Client: Here is the target, a bacterial S-adenosylmethionine decarboxylase proenzyme: MGKALGRHILLELSGCPYALLNDVEYVRKSLLEAAERAQVTIISDSFNMFNPHGVSGMVIIAESHISIHTWPEYGYAAIDVFTCGDSALPERAVEYLVEAFQPEEYTTYVVKRGILREEIPQAACEIDTRRVSCAG

And here is the starting nanobody: QVQLQESGGGLVQPGGSLRLSCAASGDNLDLRVAGWYRQSPGKQRELVATILESGLAHHVYSVKGRFTISRENAKNAWYLQMNSLKPEDTGVYYCHAMELFGPRSWGQGTQVTVSS

A model of the two together, with the target as the first chain:
Amino acid sequence: MGKALGRHILLELSGCPYALLNDVEYVRKSLLEAAERAQVTIISDSFNMFNPHGVSGMVIIAESHISIHTWPEYGYAAIDVFTCGDSALPERAVEYLVEAFQPEEYTTYVVKRGILREEIPQAACEIDTRRVSCAG
Amino acid sequence: QVQLQESGGGLVQPGGSLRLSCAASGDNLDLRVAGWYRQSPGKQRELVATILESGLAHHVYSVKGRFTISRENAKNAWYLQMNSLKPEDTGVYYCHAMELFGPRSWGQGTQVTVSS
């Protein structure tokens, strides 16, 4: 087992309803709840609504951060869930955000960060793509 | 698996109110997402409102302030209170639900007609 300082989950959401991605308060509340579900400690947050559409925001946590940028016009959102420590459960944040934004399809990339052992790993990325809707 | 049944649709005058209800049935229900979509004549089905198990709700702009979604997790039921109805709200309303990473479930639809 390689020891790493943190886990960085990159979450790609596709096919999300426009209205959910284009509501800055809904996006903010979704990330705050996701942080609670990941059992991390929230420090602060900052979110900005763009004209004519789109949201960018970040929740600062003691364990690092959760961030998002949305492209409602494409039904797409890019999300970072970066946590450290053994008690954090970043996959629960991912689960909640998938529920909140209701994508047709999503992909996760899991990257281990801060590998400081003598052994140098070759790669620390996992890719998982899932369809949330089975529409024909 | 999950079966959804709507009720509460009907004919109403502009400015009137209706309350739609959805009841879910099935074994071991864990409905993370609940919501309402509608399909107006000649248009595609569109989101109206959604509410998560956590209680976080969203209403699309065209109904914000007039419609309110709510849910009773213990009863696996959710509701859409529709006030100040307009002719453009006319359509078939479908209740909608999802379990975590599960397929979308839909009701059969209930007609709402706003006409004088």

Where do they meet?

Consultant: All structures and binding effects here are computed, not measured. Numbering runs sequentially along each chain, without an antibody scheme. The binder's CDR2 lies against target helix residues, including Ala19, Leu20, Tyr26, Tyr96 and Ala100. CDR1 and CDR3 reach the target's acidic Glu95 and Glu99 and its loop residue Gln102. Each mutant is built on, and compared with, the best design so far, the incumbent.

Client: How would you classify Arg32Asp with Leu52Val: enhancing, neutral or detrimental?

Consultant: Strongly detrimental to predicted affinity, with no reliable docking. In CDR1, Arg32 forms a salt bridge with target Glu99, which aspartate would probably repel. In CDR2, Leu52 rests on target Tyr96 and Ala100, and valine has less reach. Either mutation could be responsible.

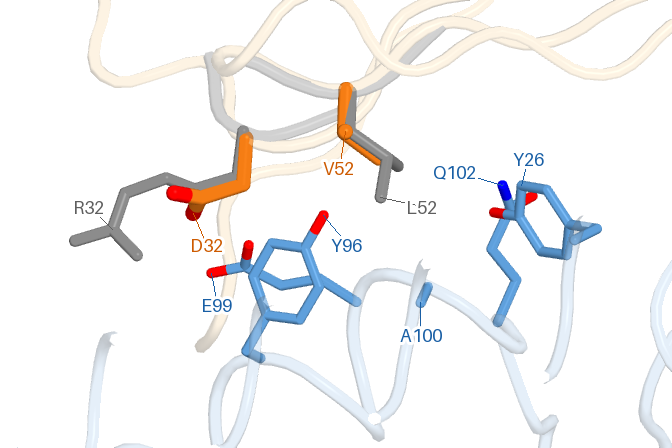
Arg32Asp and Leu52Val overlaid on the earlier pose near target Tyr96, Glu99 and Ala100, with old side chains gray, new ones orange and target residues blue. Only one of the repeated predictions is pictured each time, with dashes for its possible hydrogen bonds; the discussion ignores those that don't recur across predictions.

Client: Does Leu100Tyr bind less well than the incumbent?

Consultant: Yes, far less well in the prediction. This CDR3 leucine lies against target Glu99, while the tyrosine mutant finds no convincing placement. The larger ring may be hard to accommodate in this particular design, but the contacts don't establish that.

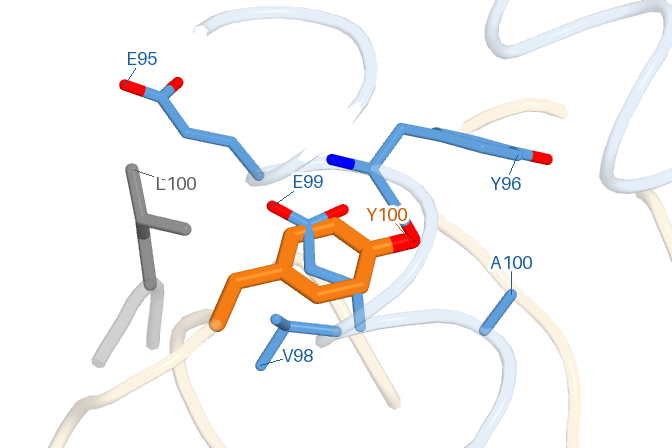
Leu100Tyr overlaid on the earlier pose near target Glu95 and Glu99.

Client: True or false: Thr50Ser with Leu100Tyr changes binding very little.

Consultant: False; predicted binding deteriorates sharply, and the pose is uncertain. Thr50 in CDR2 hydrogen-bonds to target Gln102, and serine keeps the hydroxyl while losing a methyl. Since Leu100Tyr alone already does this much damage, serine's effect is hidden.

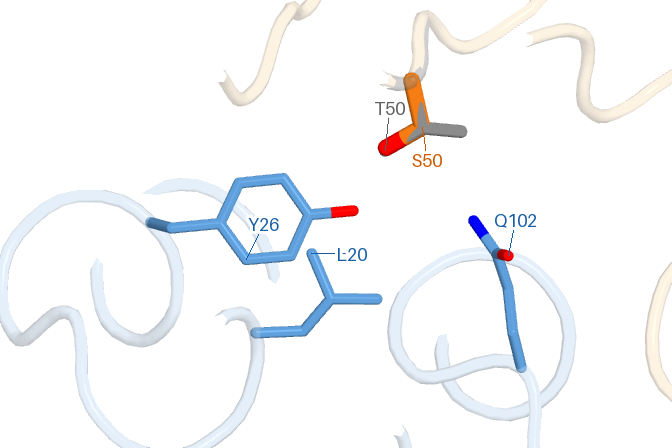
Thr50Ser overlaid on the earlier pose near target Leu20, Tyr26 and Gln102.

Client: Does Ser54Lys bind more or less avidly?

Consultant: Much less avidly, as modelled, with no dependable pose. Ser54 in CDR2 touches target Tyr96 and hydrogen-bonds to it. A long, charged lysine probably cannot reproduce that close polar fit.

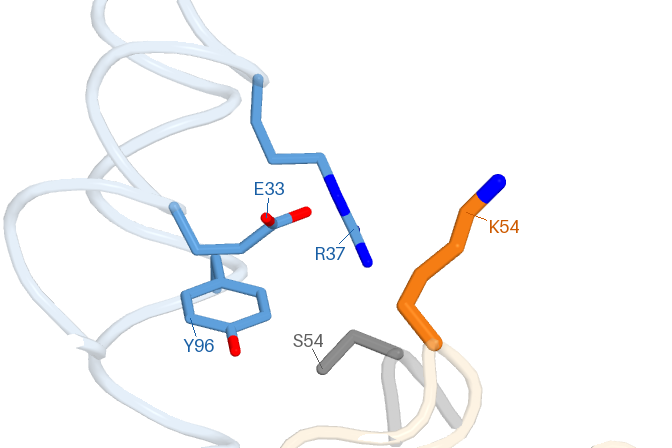
Ser54Lys beside target Glu33, Arg37 and Tyr96.

Client: Is Leu56Ile with Arg104Ser a stronger or weaker binder?

Consultant: Far weaker by prediction, and its placement is unresolved. Leu56 in CDR2 nestles against target Tyr26, Lys29 and Ser30, where isoleucine's earlier branch may fit poorly. Arg104 in CDR3 hydrogen-bonds to the backbone of target Gln102, which serine may be too short to reach. The effects can't be separated.

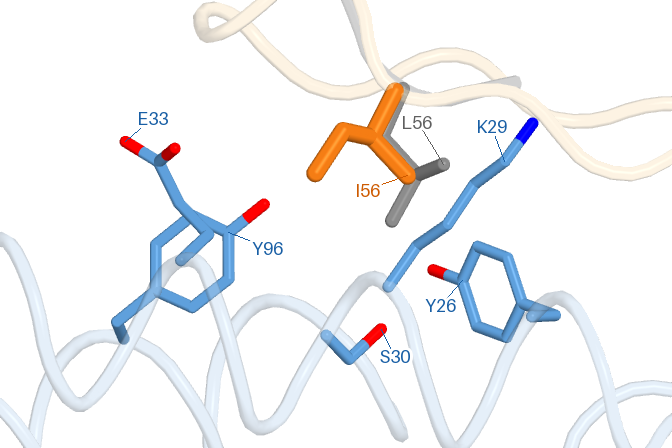
Leu56Ile beside target Tyr26, Lys29 and Ser30.

Client: How would you classify Arg32Tyr with Leu100Ser?

Consultant: Heavily detrimental in the model, with no credible complex. Both original residues contact target Glu99. Tyrosine gives up the salt bridge and serine offers less packing surface, so the pair plausibly loosens that patch from both sides.

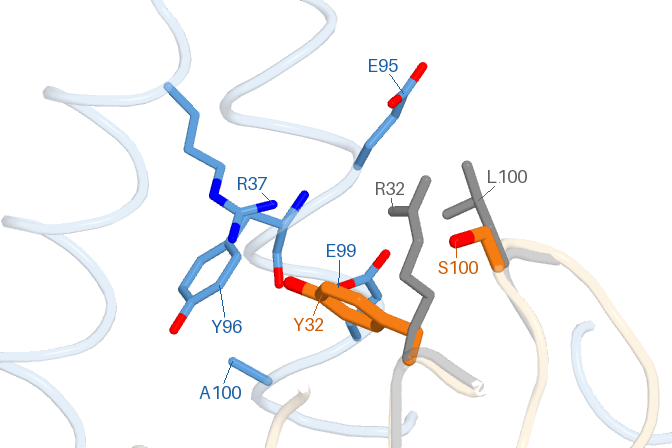
Arg32Tyr and Leu100Ser overlaid on the earlier pose near target Arg37, Glu95 and Glu99.

Client: Does Leu52Asp with His58Leu bind less well?

Consultant: Yes, it is expected to bind far less well, and has no settled pose. Aspartate would put a charge against target Tyr96 and Ala100, likely a costly move. His58 in CDR2 covers target Ala19, Leu20, Asp23 and Tyr26, hydrogen-bonding to Asp23 and the Ala19 backbone. Leucine cannot make those bonds, though whether that matters is untested here.

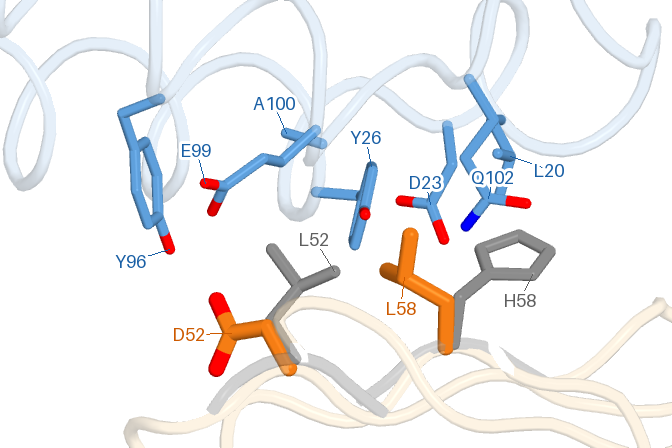
Leu52Asp and His58Leu overlaid on the earlier pose near target Asp23, Tyr26, Tyr96 and Ala100.

Client: True or false: His58Gln with Arg104Lys makes little difference.

Consultant: False; computed binding falls steeply, leaving no trustworthy pose. Glutamine remains polar and lysine remains positive, yet both change the geometry offered to target Asp23 and Gln102, respectively. The contacts don't reveal which matters.

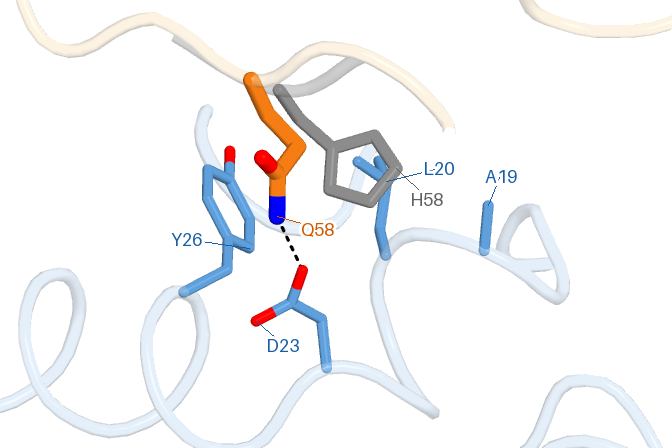
His58Gln beside target Ala19, Leu20, Asp23 and Tyr26.

Client: Does Arg32Phe with Leu56Ile bind more or less avidly?

Consultant: The prediction is far less avidly, without a clear docking. Phenylalanine cannot form a salt bridge with target Glu99, and isoleucine reshapes the contact with target Tyr26. Each Arg32 replacement has come with another mutation, so the bridge's importance remains an inference.

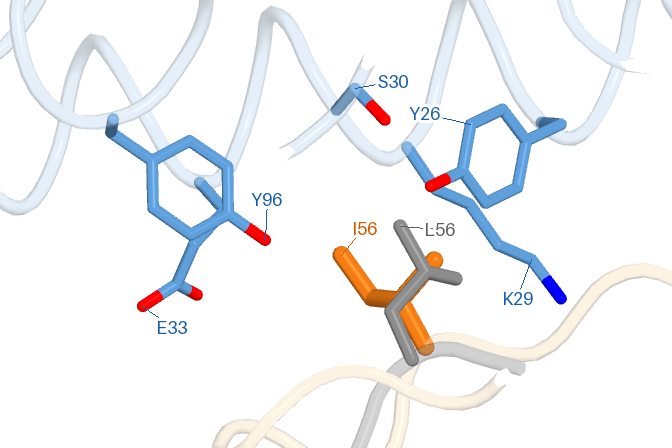
Leu56Ile near target Tyr26, Lys29, Ser30 and Tyr96.

Client: Is Leu56Pro stronger or weaker?

Consultant: Much weaker, according to the model, which cannot place it reliably. Proline probably loses leucine's reach toward target Tyr26, Lys29 and Ser30, and may also distort CDR2. This time position 56 alone is responsible.

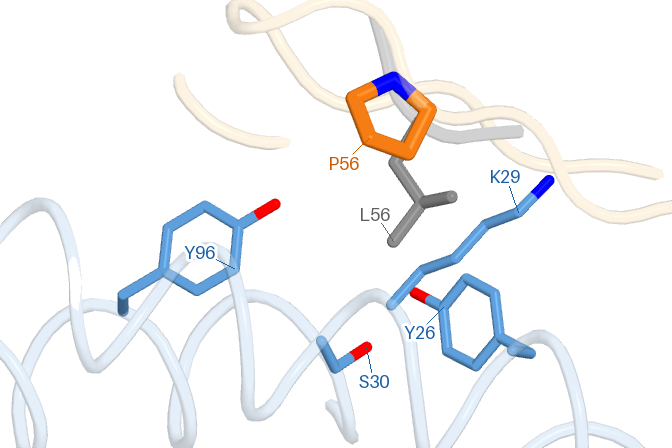
Leu56Pro overlaid on the earlier pose near target Tyr26, Lys29 and Ser30.

Client: Is Gly102Thr enhancing, neutral or detrimental?

Consultant: Severely detrimental to computed affinity, with no firm pose. The binder's Gly102 only grazes target Val132, so contacts explain little. CDR3 may need a backbone conformation that glycine adopts more easily than threonine.

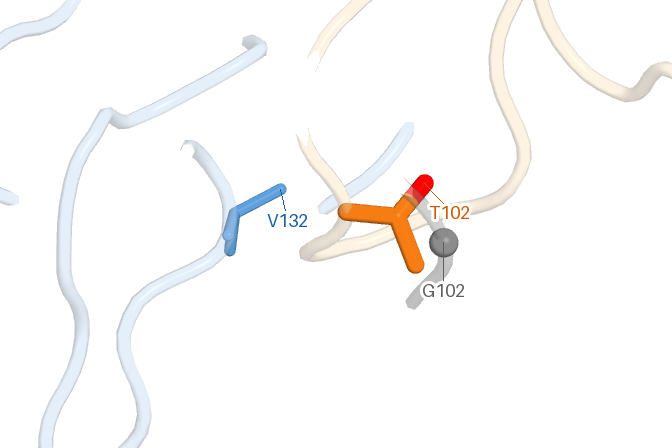
Gly102Thr overlaid on the earlier pose near target Val132.

Client: Does Thr50Asn with Leu56Ile bind less well?

Consultant: Yes, by a wide predicted margin, and the docking is doubtful. Asparagine may misalign the hydrogen bond to target Gln102. Isoleucine at 56 is also a suspect, since every mutant carrying it fares badly, but it never appears alone. The starting design remains the incumbent.

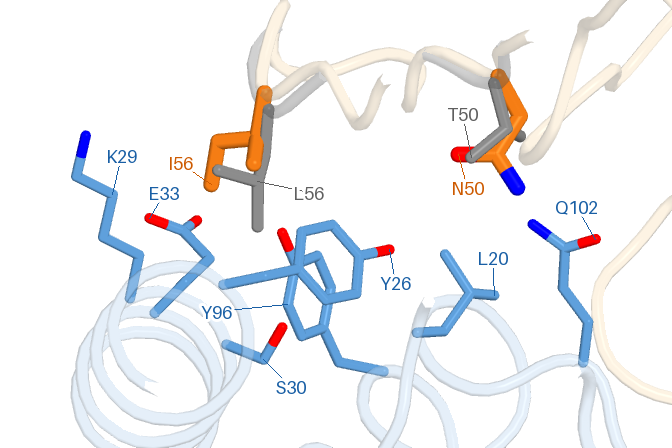
Thr50Asn and Leu56Ile overlaid on the earlier pose near target Tyr26, Lys29 and Gln102.

Client: True or false: Arg104His changes binding very little.

Consultant: False; predicted binding improves. Arginine's hydrogen bond to the target Gln102 backbone gives way to histidine packing against Gln102 and bonding to the backbone of target Pro103. A compact ring that both packs and bonds seems to suit this loop. This mutant becomes the incumbent.

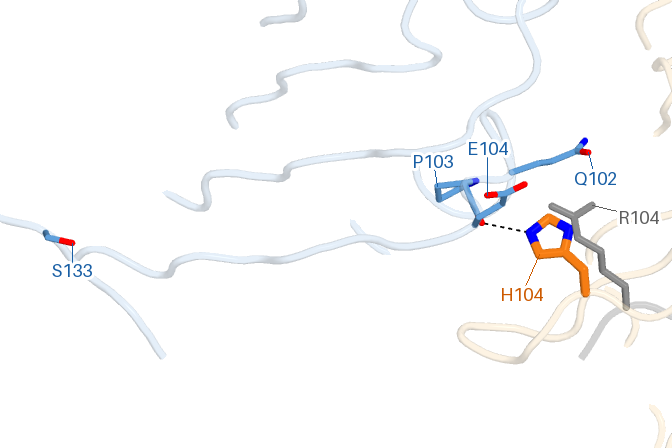
Arg104His beside target Gln102, Pro103, Glu104 and Ser133.

Client: Does Val33Tyr with Leu56Val bind more or less avidly than that?

Consultant: Far less avidly in the prediction, with no believable pose. Val33 in CDR1 sits against target Glu99 and Gln102, where tyrosine may be too bulky. Valine at 56 may fall short of target Tyr26 and Lys29. Neither is isolated, and both are dropped.

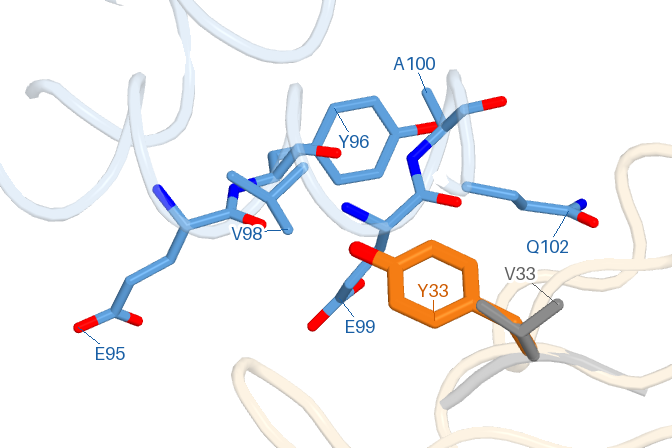
Val33Tyr overlaid on the earlier pose near target Glu99 and Gln102.

Client: Is Val33Thr with His58Asn stronger or weaker?

Consultant: Stronger, as computed. Threonine, similar in shape to valine, still meets target Glu99 and Gln102. Asparagine keeps the hydrogen bond to target Asp23 and contact with Leu20 and Tyr26, but no longer packs against Ala19 or Asp23. Elsewhere, binder Val60 reaches target Ala19, binder Lys64 forms a salt bridge with Asp23, and binder Phe101 leaves target Val98. That resettling may explain the gain. Both mutations carry forward, with neither individually credited.

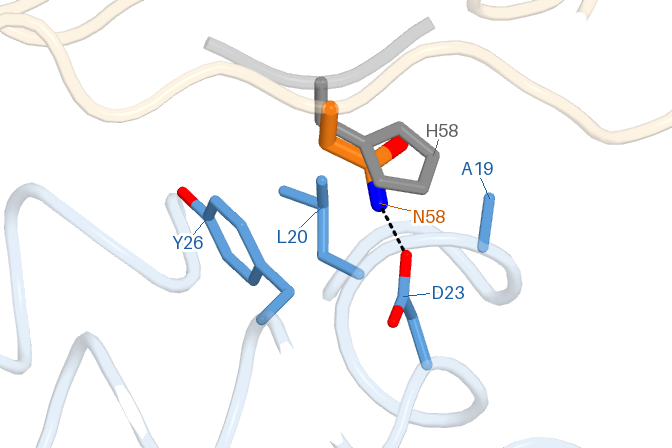
His58Asn near target Ala19, Leu20, Asp23 and Tyr26.

Client: How would you classify Asn58Phe with Leu100Tyr?

Consultant: Enhancing, by prediction, and both enter the incumbent. Phenylalanine gives up the hydrogen bond but spreads across target Ala19, Leu20, Asp23 and Tyr26, while the new Val60 and Lys64 contacts disappear. Leu100 by now rests on target Glu95, and tyrosine only brushes Glu95 and Glu99.

The broader packing at 58 is a plausible explanation, though unproven. Leu100Tyr is very damaging in the starting design, so its effect apparently depends on the surrounding residues.

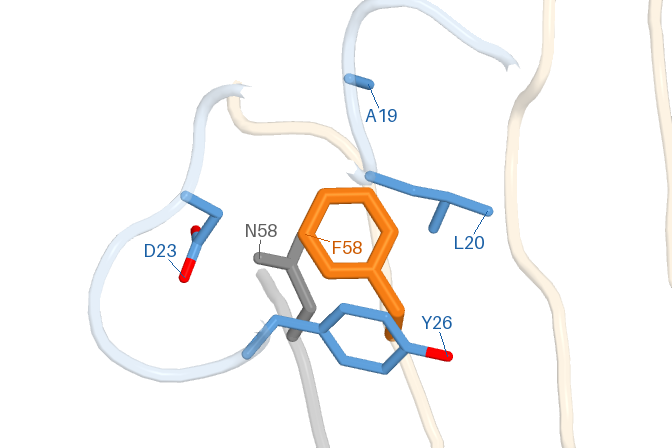
Asn58Phe beside target Ala19, Leu20, Asp23 and Tyr26.

Client: Does Thr33Val bind less well than this incumbent?

Consultant: No, it is predicted to bind better, and the reversion is kept. Both residues lie against target Glu99 and Gln102, so the contacts don't explain the difference. Threonine makes no hydrogen bond to the target, and a methyl may sit more comfortably there than a hydroxyl. That hints that the earlier paired gain owes more to Asn58, albeit in a different background.

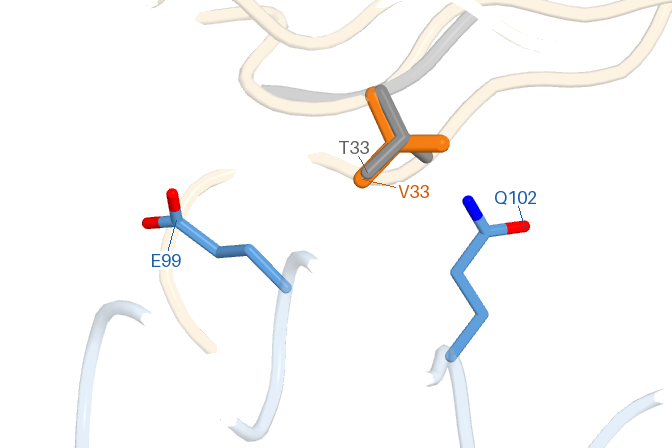
Thr33Val beside target Glu99 and Gln102.

Client: True or false: Ala57Gln changes binding very little.

Consultant: True, as modelled. Either side chain at this CDR2 position only skims target Tyr26, so the extra length seems to add little. Binder His104 picks up a contact with target Ser133, without a clear benefit. The incumbent keeps alanine.

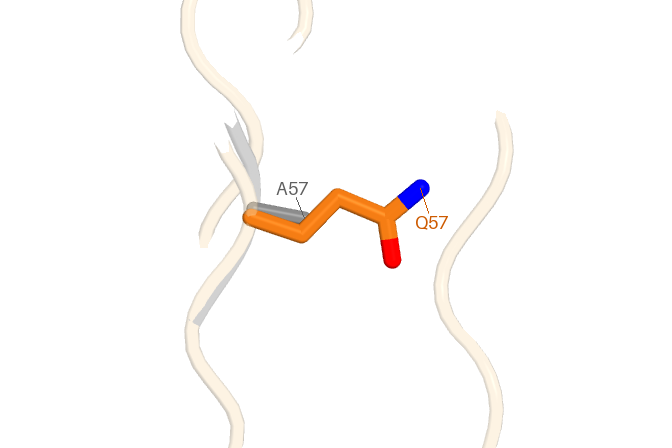
Ala57Gln, with no target residue close enough to be drawn.

Client: Which design comes out best overall?

Consultant: The one carrying His58Phe, Leu100Tyr and Arg104His, with Val33 restored: QVQLQESGGGLVQPGGSLRLSCAASGDNLDLRVAGWYRQSPGKQRELVATILESGLAFHVYSVKGRFTISRENAKNAWYLQMNSLKPEDTGVYYCHAMEYFGPHSWGQGTQVTVSS

It is predicted to bind far better than the start, with a confidently modelled interface. In that complex, binder Tyr100 packs against target Glu95 and hydrogen-bonds to it, and binder His104 also reaches target Glu104.

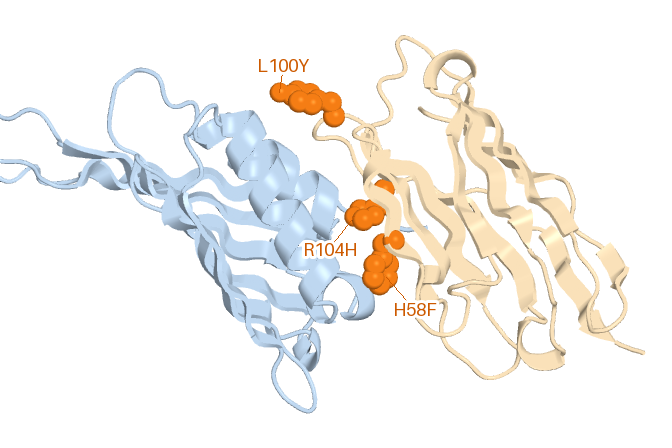
The whole final complex, with the target pale blue, the binder pale orange and side chains that differ from the start as orange spheres.

Client: So what does this target want from a binder?

Consultant: The predictions favor a largely hydrophobic CDR2 face with well-placed polar anchors. Binder Leu52 covers target Tyr96 and Ala100, Leu56 meets Tyr26 and Lys29, and framework Leu47 touches Leu20. At 58, the best design lays phenylalanine across the target's Leu20 and Tyr26 patch, although asparagine is also workable. The small hydroxyl residues Thr50 and Ser54 bond to target Gln102 and Tyr96, respectively.

Around target Glu99, they favor keeping positive Arg32 and compact, nonpolar Val33. At binder position 104, they prefer histidine against the target's Gln102 and Pro103 loop. Tyrosine at 100 fits only in the later background, and position 57 seems to contribute little.

They argue most directly against Ser54Lys, Leu56Pro and Gly102Thr, each very damaging alone. Replacing Arg32, Thr50 or Leu52, putting isoleucine or valine at 56, or enlarging Val33 also looks unfavorable, though that evidence comes only from paired mutations.